Q: What surface does this nanobody cover on its target, a DUF4332 domain-containing protein from Cyanophyceae?

Target: MKFSTTSQTCSSLNFPIDQLPALSTEDCQKLKDHAITNTCTLLQKAGRNKAQKEELAIALGVRFQLLTKWIAFADLARIPAVGCQHCGVIVHSGIVSVEQLAQTPLDKLHKQIMRLQVQNFNRADLCPDIGEMSIWIKQAQQLMTKKIRAVI

Starting nanobody: QVKLEESGGGSVQAGGSLRLSCAASGHTYSSYSMGWFRQVPGKEREGVARIYPKYNFTWYADSVRDRFTISQDNAKNTVYLQMNSLKLEDTAIYYCTLRPSSAYSSSYSNYVWGQGTQVTVSS

This is the structural model for those sequences.
Amino acid sequence: MKFSTTSQTCSSLNFPIDQLPALSTEDCQKLKDHAITNTCTLLQKAGRNKAQKEELAIALGVRFQLLTKWIAFADLARIPAVGCQHCGVIVHSGIVSVEQLAQTPLDKLHKQIMRLQVQNFNRADLCPDIGEMSIWIKQAQQLMTKKIRAVI
Amino acid sequence: QVKLEESGGGSVQAGGSLRLSCAASGHTYSSYSMGWFRQVPGKEREGVARIYPKYNFTWYADSVRDRFTISQDNAKNTVYLQMNSLKLEDTAIYYCTLRPSSAYSSSYSNYVWGQGTQVTVSS
């Protein structure tokens, strides 16, 4: 494994960018062309505020709404039990960040995901059980309380 | 082929205890859960308890919290359900289940089910 002398260290789970759900080949290449090859780098380049995300969307040549969806996937994927496998269903249920998930009651999350039942028929996404959703919430809360650097 | 061998059911007086066992074989899943559902004839199945070894996490239904304990012995590939302070309403068929977390080809509930074990609580 080789690193540059100034490479960033990501303390959160980090996935190759092509593992994000529903990322077209063209969009994946746009990310890679801008040195965004993993989820940690996407979160770092997205920055702290809307203006920074708007600048990134312009640089990538993608719609702002689409970029914010990818950022939400990457953020939720930091949760160990979520990863790239479950970030899609969580975002599609209307939850777009680790912070939001940490504040979501289990029964509300369960209902929101169950409403996607028709949309989840014949999808590649797993159909998670209530115990898995409980793990997601608890791990999201752990990320928020530990103030892990990559959480920023 | 995943196989679940169940044991430990039977009859007990209210306030008593039983321990269910379930041995899993024939899987190599990196992420999975094991646990029990129960069913009273004529009613829908309900989840009782589950263990998630990868995350060192256990889940319990509210109706059994603080009375039932789920545990695992990885050396034996066996999951146990210790049922204490049993009540009449705990009478049911208890089914050991295993669910792999990475079941993409089965995007719906993918529980592997045991044969079921009768638990009967009498006054």

A: It covers helices and adjoining loops, where the target's acidic Asp129 and Glu132 lie beside nonpolar Ile130 and Ile135. All structures and binding outcomes here are computed, not measured. Numbering runs sequentially along each chain rather than by an antibody scheme, and residues are the binder's unless assigned to the target.

Q: If Y52T, Y55R and R99K are made, does binding suffer?

A: Yes, predicted binding suffers, so the start remains the baseline. In CDR2, Tyr52 hydrogen-bonds to target Asp129, and both tyrosines rest against target Ile135. In CDR3, Arg99 forms a salt bridge with target Glu132. The candidate has no reliable pose, perhaps for want of the two rings.

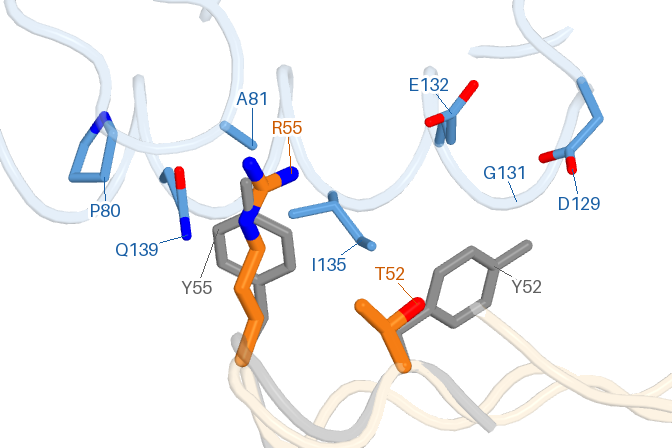
Y55R and Y52T are overlaid on the earlier pose, old side chains gray and new orange, with target residues including Asp129 and Ile135 in blue. Each close-up shows one of several predicted models, with close polar atoms joined by dashes; the text goes by what most predictions agree on, which may be fewer bonds.

Q: Compared with the baseline, do S102Y and Y111K improve binding?

A: No, modelled binding declines. In CDR3, Ser102 only grazes target Gln85, while Tyr111 hydrogen-bonds to target Asp129. Lysine could in principle pair with that acid, but this candidate cannot be placed with confidence.

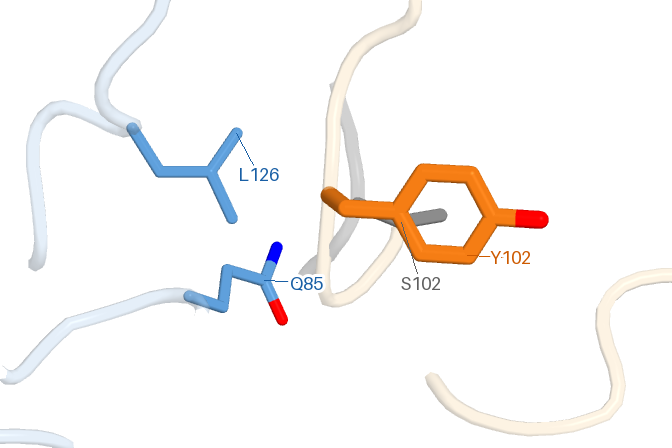
S102Y is overlaid on the earlier pose near target Gln85 and Leu126.

Q: Does binding rise after R50K, Y55S, R99Q and Y108R?

A: No, it is predicted to fall. Arg50 and Tyr108 make little or no contact here. Serine lacks the ring Tyr55 lays on target Ala81 and Ile135, and neutral glutamine cannot replace Arg99's salt bridge. Either loss may explain why the pose becomes uncertain.

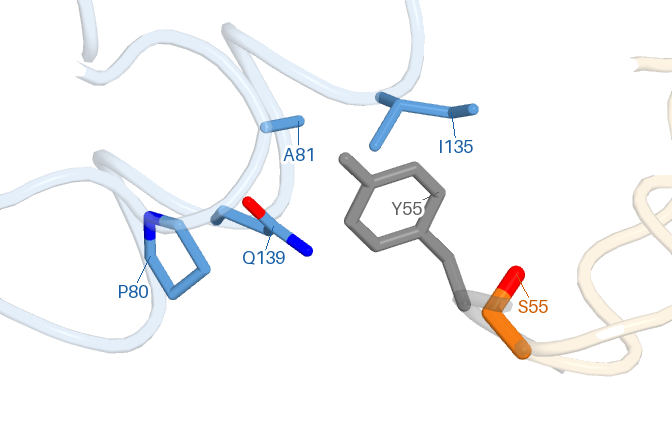
Y55S is overlaid on the earlier pose near target Ala81 and Ile135.

Q: Would A103G, Y104R and S105I, all in CDR3, hurt binding?

A: No, predicted binding improves, and this becomes the baseline. Tyr104's packing on target Gln85 gives way to light touches from Gly103 and Arg104, while Ile105 finds a nonpolar partner in target Val89. The pose shifts: Tyr52 hydrogen-bonds to the backbone of target Glu132, and Tyr108 settles against target His86 and Leu126. No single edit can be credited.

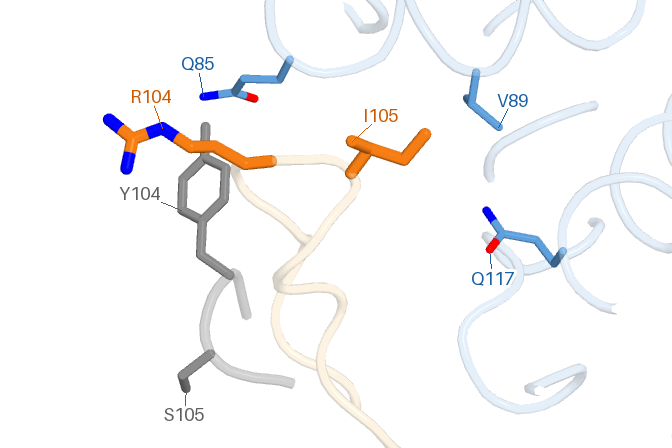
Y104R and S105I appear with target Gln85 and Val89, the old binder overlaid on the new pose.

Q: Does the candidate with S101I and S109D bind better than that baseline?

A: No, computed binding declines. Ile101 presses on target Glu132, which serine only brushes, and position 109 stays out of steady contact. Arg99 trades its salt bridge, now with target Asp129, for a hydrogen bond to the backbone of target Leu126, possibly a poor exchange.

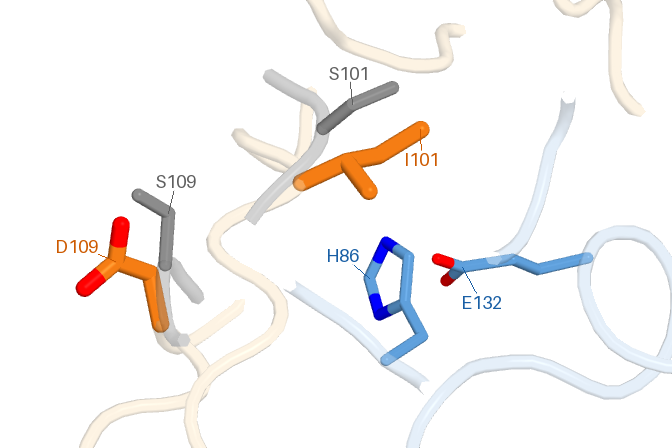
S101I and S109D appear with target His86 and Glu132.

Q: Does binding rise with R50Y, Y52R, R99K and Y108F?

A: No, it falls sharply in the prediction, leaving no dependable pose. Tyr52 and Tyr108 both pack and hydrogen-bond, to partners including target Asp129 and His86 respectively. Losing the first ring or the second's hydroxyl may matter, but the four edits cannot be separated.

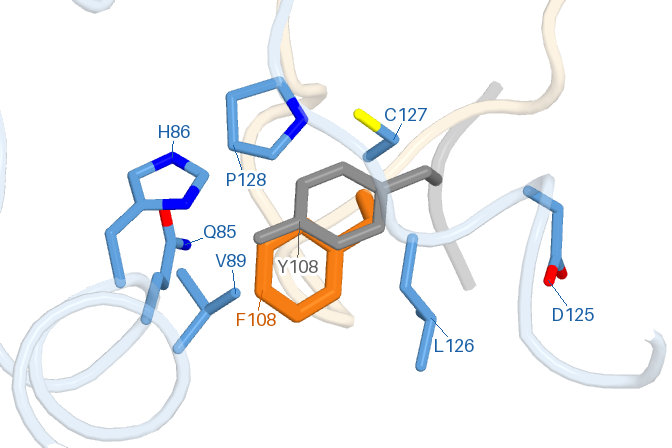
Y108F appears with target His86, Leu126 and Pro128.

Q: If R104S and Y108L are made, does binding suffer?

A: Yes, predicted binding suffers badly, and the placement is unresolved. Arg104 only skims target Gln85, so suspicion falls on losing Tyr108, which lies against target His86, Leu126 and Pro128. Leucine is nonpolar but offers neither a flat ring nor a hydroxyl.

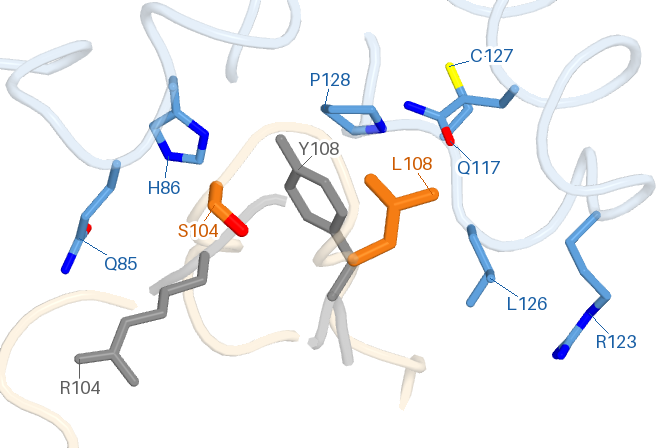
Y108L and R104S appear with target Gln85, His86 and Leu126.

Q: Does Y108K alone improve on the baseline?

A: No, modelled binding declines steeply, with no trustworthy pose. This isolates Tyr108: in this baseline, a flexible, charged chain apparently cannot replace its packing and its hydrogen bond to target His86.

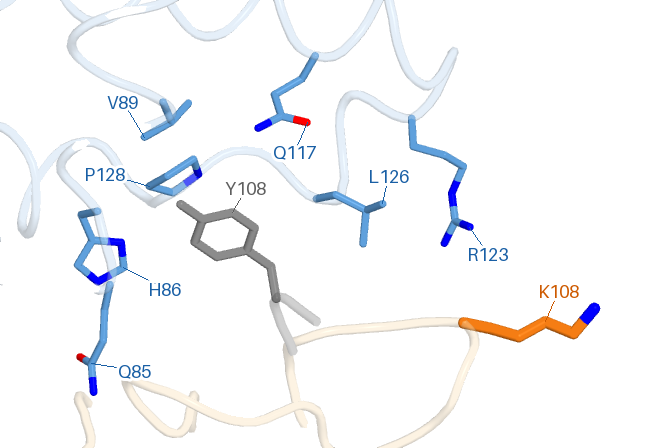
Y108K is overlaid on the earlier pose near target His86, Leu126 and Pro128.

Q: Does binding go up after S101H and Y111T?

A: No, it is expected to drop a long way. Ser101 and Tyr111 only brush target Glu132 and Asp129 respectively, and the candidate finds no clear pose. Such light contacts do not explain the loss.

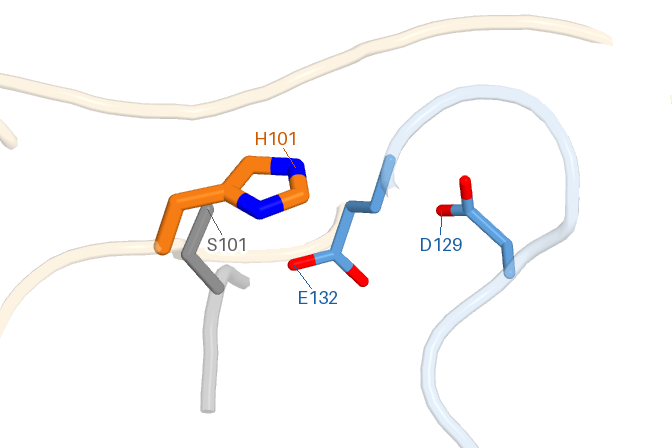
S101H appears with target Asp129 and Glu132.

Q: Would W59M in CDR2 weaken binding?

A: Yes, predicted binding weakens, and the pose becomes doubtful. Trp59 covers target Ile130 and Gly131. Glycine leaves the backbone exposed, which probably suits a broad ring better than a slender methionine.

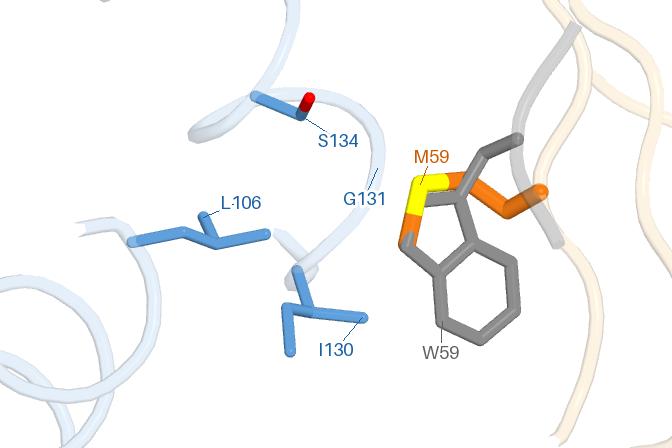
W59M appears with target Ile130, Gly131 and Ser134.

Q: Against the baseline, do R99K and S109D improve binding?

A: Yes, computed binding improves, and both edits carry forward. Lys99 keeps arginine's hydrogen bond to the backbone of target Cys127 but drops the salt bridge, while Asp109 grazes target Asp125 and Leu126. The gain may arise elsewhere in CDR3: Ile105 now meets target Gln19 and Cys84, and Ser106 bonds backbone to backbone with target Gln85.

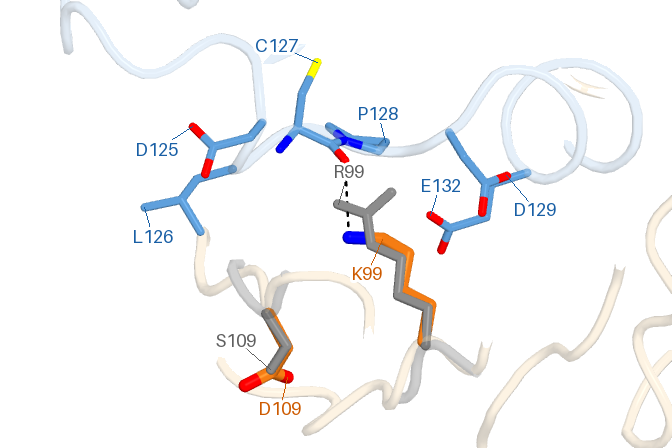
R99K and S109D appear with target Asp125, Leu126, Cys127 and Asp129.

Q: Does binding rise after F57Y, R104K, Y108R and Y111S?

A: No, predicted binding falls heavily, without a reliable pose. Phe57 in CDR2 lies against target Ser134, Ile135 and Lys138, and Tyr108 still bonds to target His86. The other two positions hardly touch, so disturbing these rings is a plausible but unproven cause.

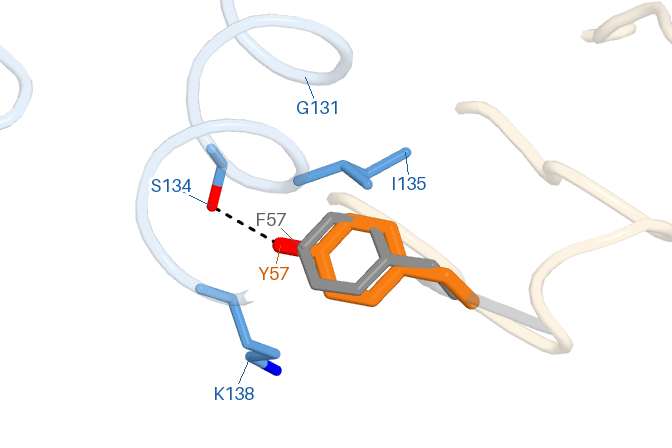
F57Y appears with target Ser134, Ile135 and Lys138.

Q: If S101I is made alone, does binding suffer?

A: Yes, it suffers in the prediction. Serine's light touch on target Gln85 becomes packing on target Glu132, with which Lys99 gains a salt bridge. However, Lys99 and Ser106 lose their hydrogen bonds to the target backbone, which may outweigh those gains.

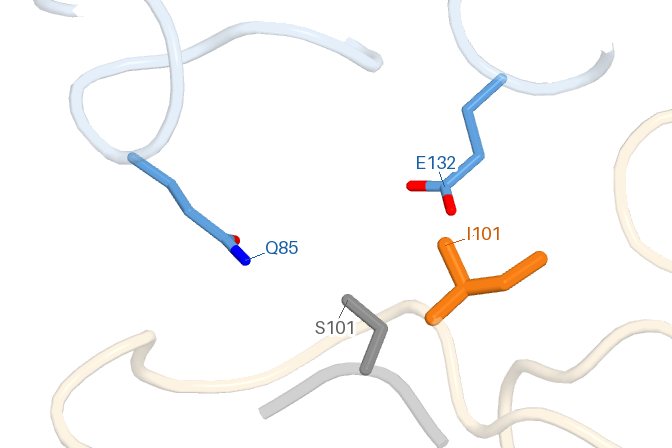
S101I appears with target Gln85 and Glu132.

Q: Do Y55F, F57G and S101D give better binding than the baseline?

A: No, modelled binding declines. In a shifted pose, Phe55 rests on target Pro80 and Ala81, but Gly57 gives up nearly all the old ring's packing. Asp101 hydrogen-bonds to target Gln85 and His86, yet sits near target Glu132. Lost packing and repulsion between the acids could both contribute.

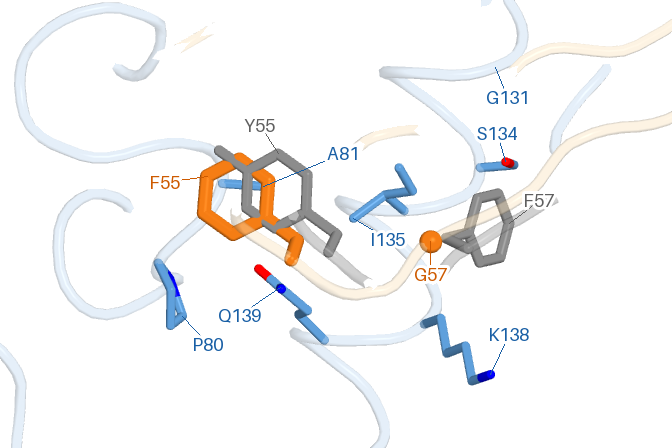
Y55F and F57G appear with target Pro80, Ala81 and Ile135.

Q: Does binding increase with Y55R, S102G and S107A?

A: No, it is predicted to fall sharply, with no settled placement. Tyr55 covers target Ala81 and Ile135, a nonpolar patch that probably suits arginine poorly. Ser102 brushes target Gln85 and Ser107's backbone bonds to it, so the CDR3 edits may also matter.

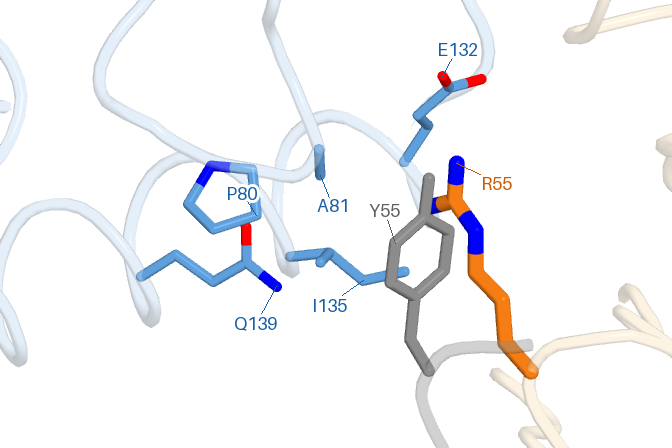
Y55R appears with target Ala81 and Ile135.

Q: Would P53Q, P100Y, S101I and Y108R harm binding?

A: No, predicted binding improves, making this the baseline. Gln53 and Arg108 make no steady contact, so Tyr108's interactions disappear, while Tyr100 and Ile101 touch only lightly. The pose shifts, giving Lys99 packing and a salt bridge with target Glu132, and Gly103 a backbone-to-backbone bond with target Pro80. This rearrangement may be why edits from losing candidates are tolerated here.

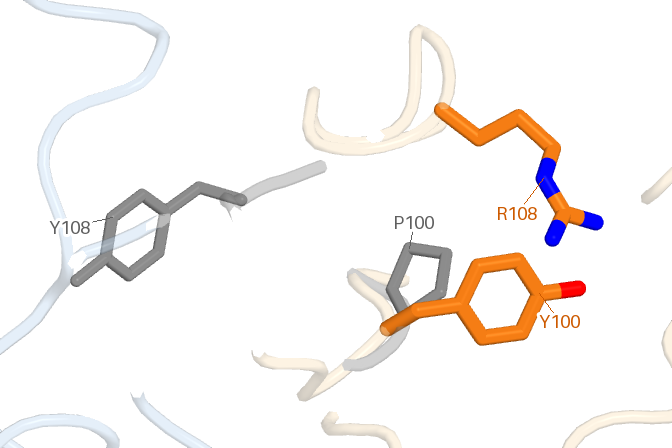
Y108R and P100Y appear with the old binder overlaid on the new pose and no target residue near enough to draw.

Q: Does Y100F improve on that baseline?

A: Yes, computed binding improves, and the edit stays. With or without its hydroxyl, the ring only grazes target Glu132, and Asp109 now sits near that same acid, normally a drawback. The contacts leave the gain unexplained.

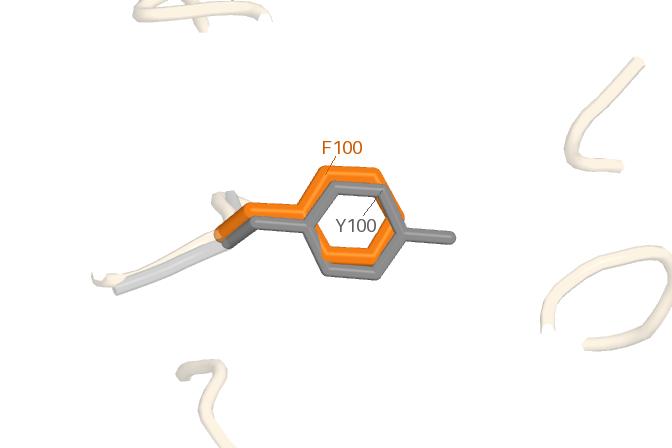
Y100F appears with no target residue near enough to draw.

Q: Which design is best overall?

A: That candidate, which is predicted to bind far better than the start, with a confidently modelled interface. It carries P53Q, R99K, P100F, S101I, A103G, Y104R, S105I, Y108R and S109D.

Final nanobody: QVKLEESGGGSVQAGGSLRLSCAASGHTYSSYSMGWFRQVPGKEREGVARIYQKYNFTWYADSVRDRFTISQDNAKNTVYLQMNSLKLEDTAIYYCTLKFISGRISSRDNYVWGQGTQVTVSS

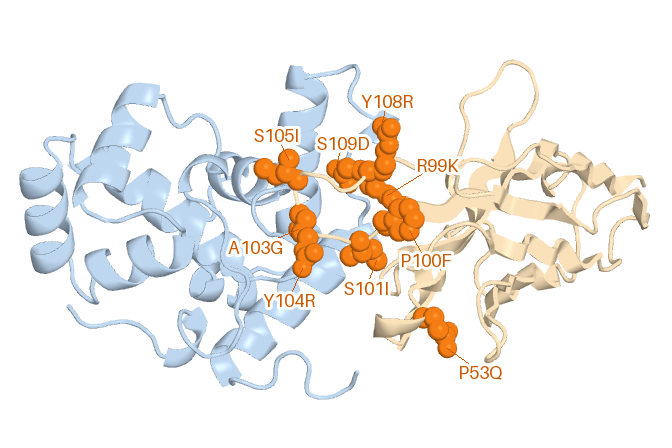
The final complex shows the target in pale blue and the binder in pale orange, with side chains changed from the start as orange spheres.

Q: What does this target want from a binder?

A: The predictions favor aromatic CDR2 side chains: Tyr52, Tyr55 and Phe57 around target Ile135, and Trp59 on target Ile130. Tyr52 and Tyr111 supply hydrogen bonds to target Asp129, and positively charged Lys99 pairs with target Glu132. They also favor a CDR3 with nonpolar Ile105 against target Gln19 and Cys84, and Gly103 bonding to the backbone of target Pro80, Cys84 and Gln85, though neither edit is tested alone.

They disfavor replacing the CDR2 rings or Tyr111 with small or flexible side chains, mostly on the evidence of combined edits. Positions 101 and 108 appear to depend on the pose: tyrosine is favored at 108 while it lies against target His86, and Ile101 features in an improvement only where it faces target Ile135 rather than target Glu132.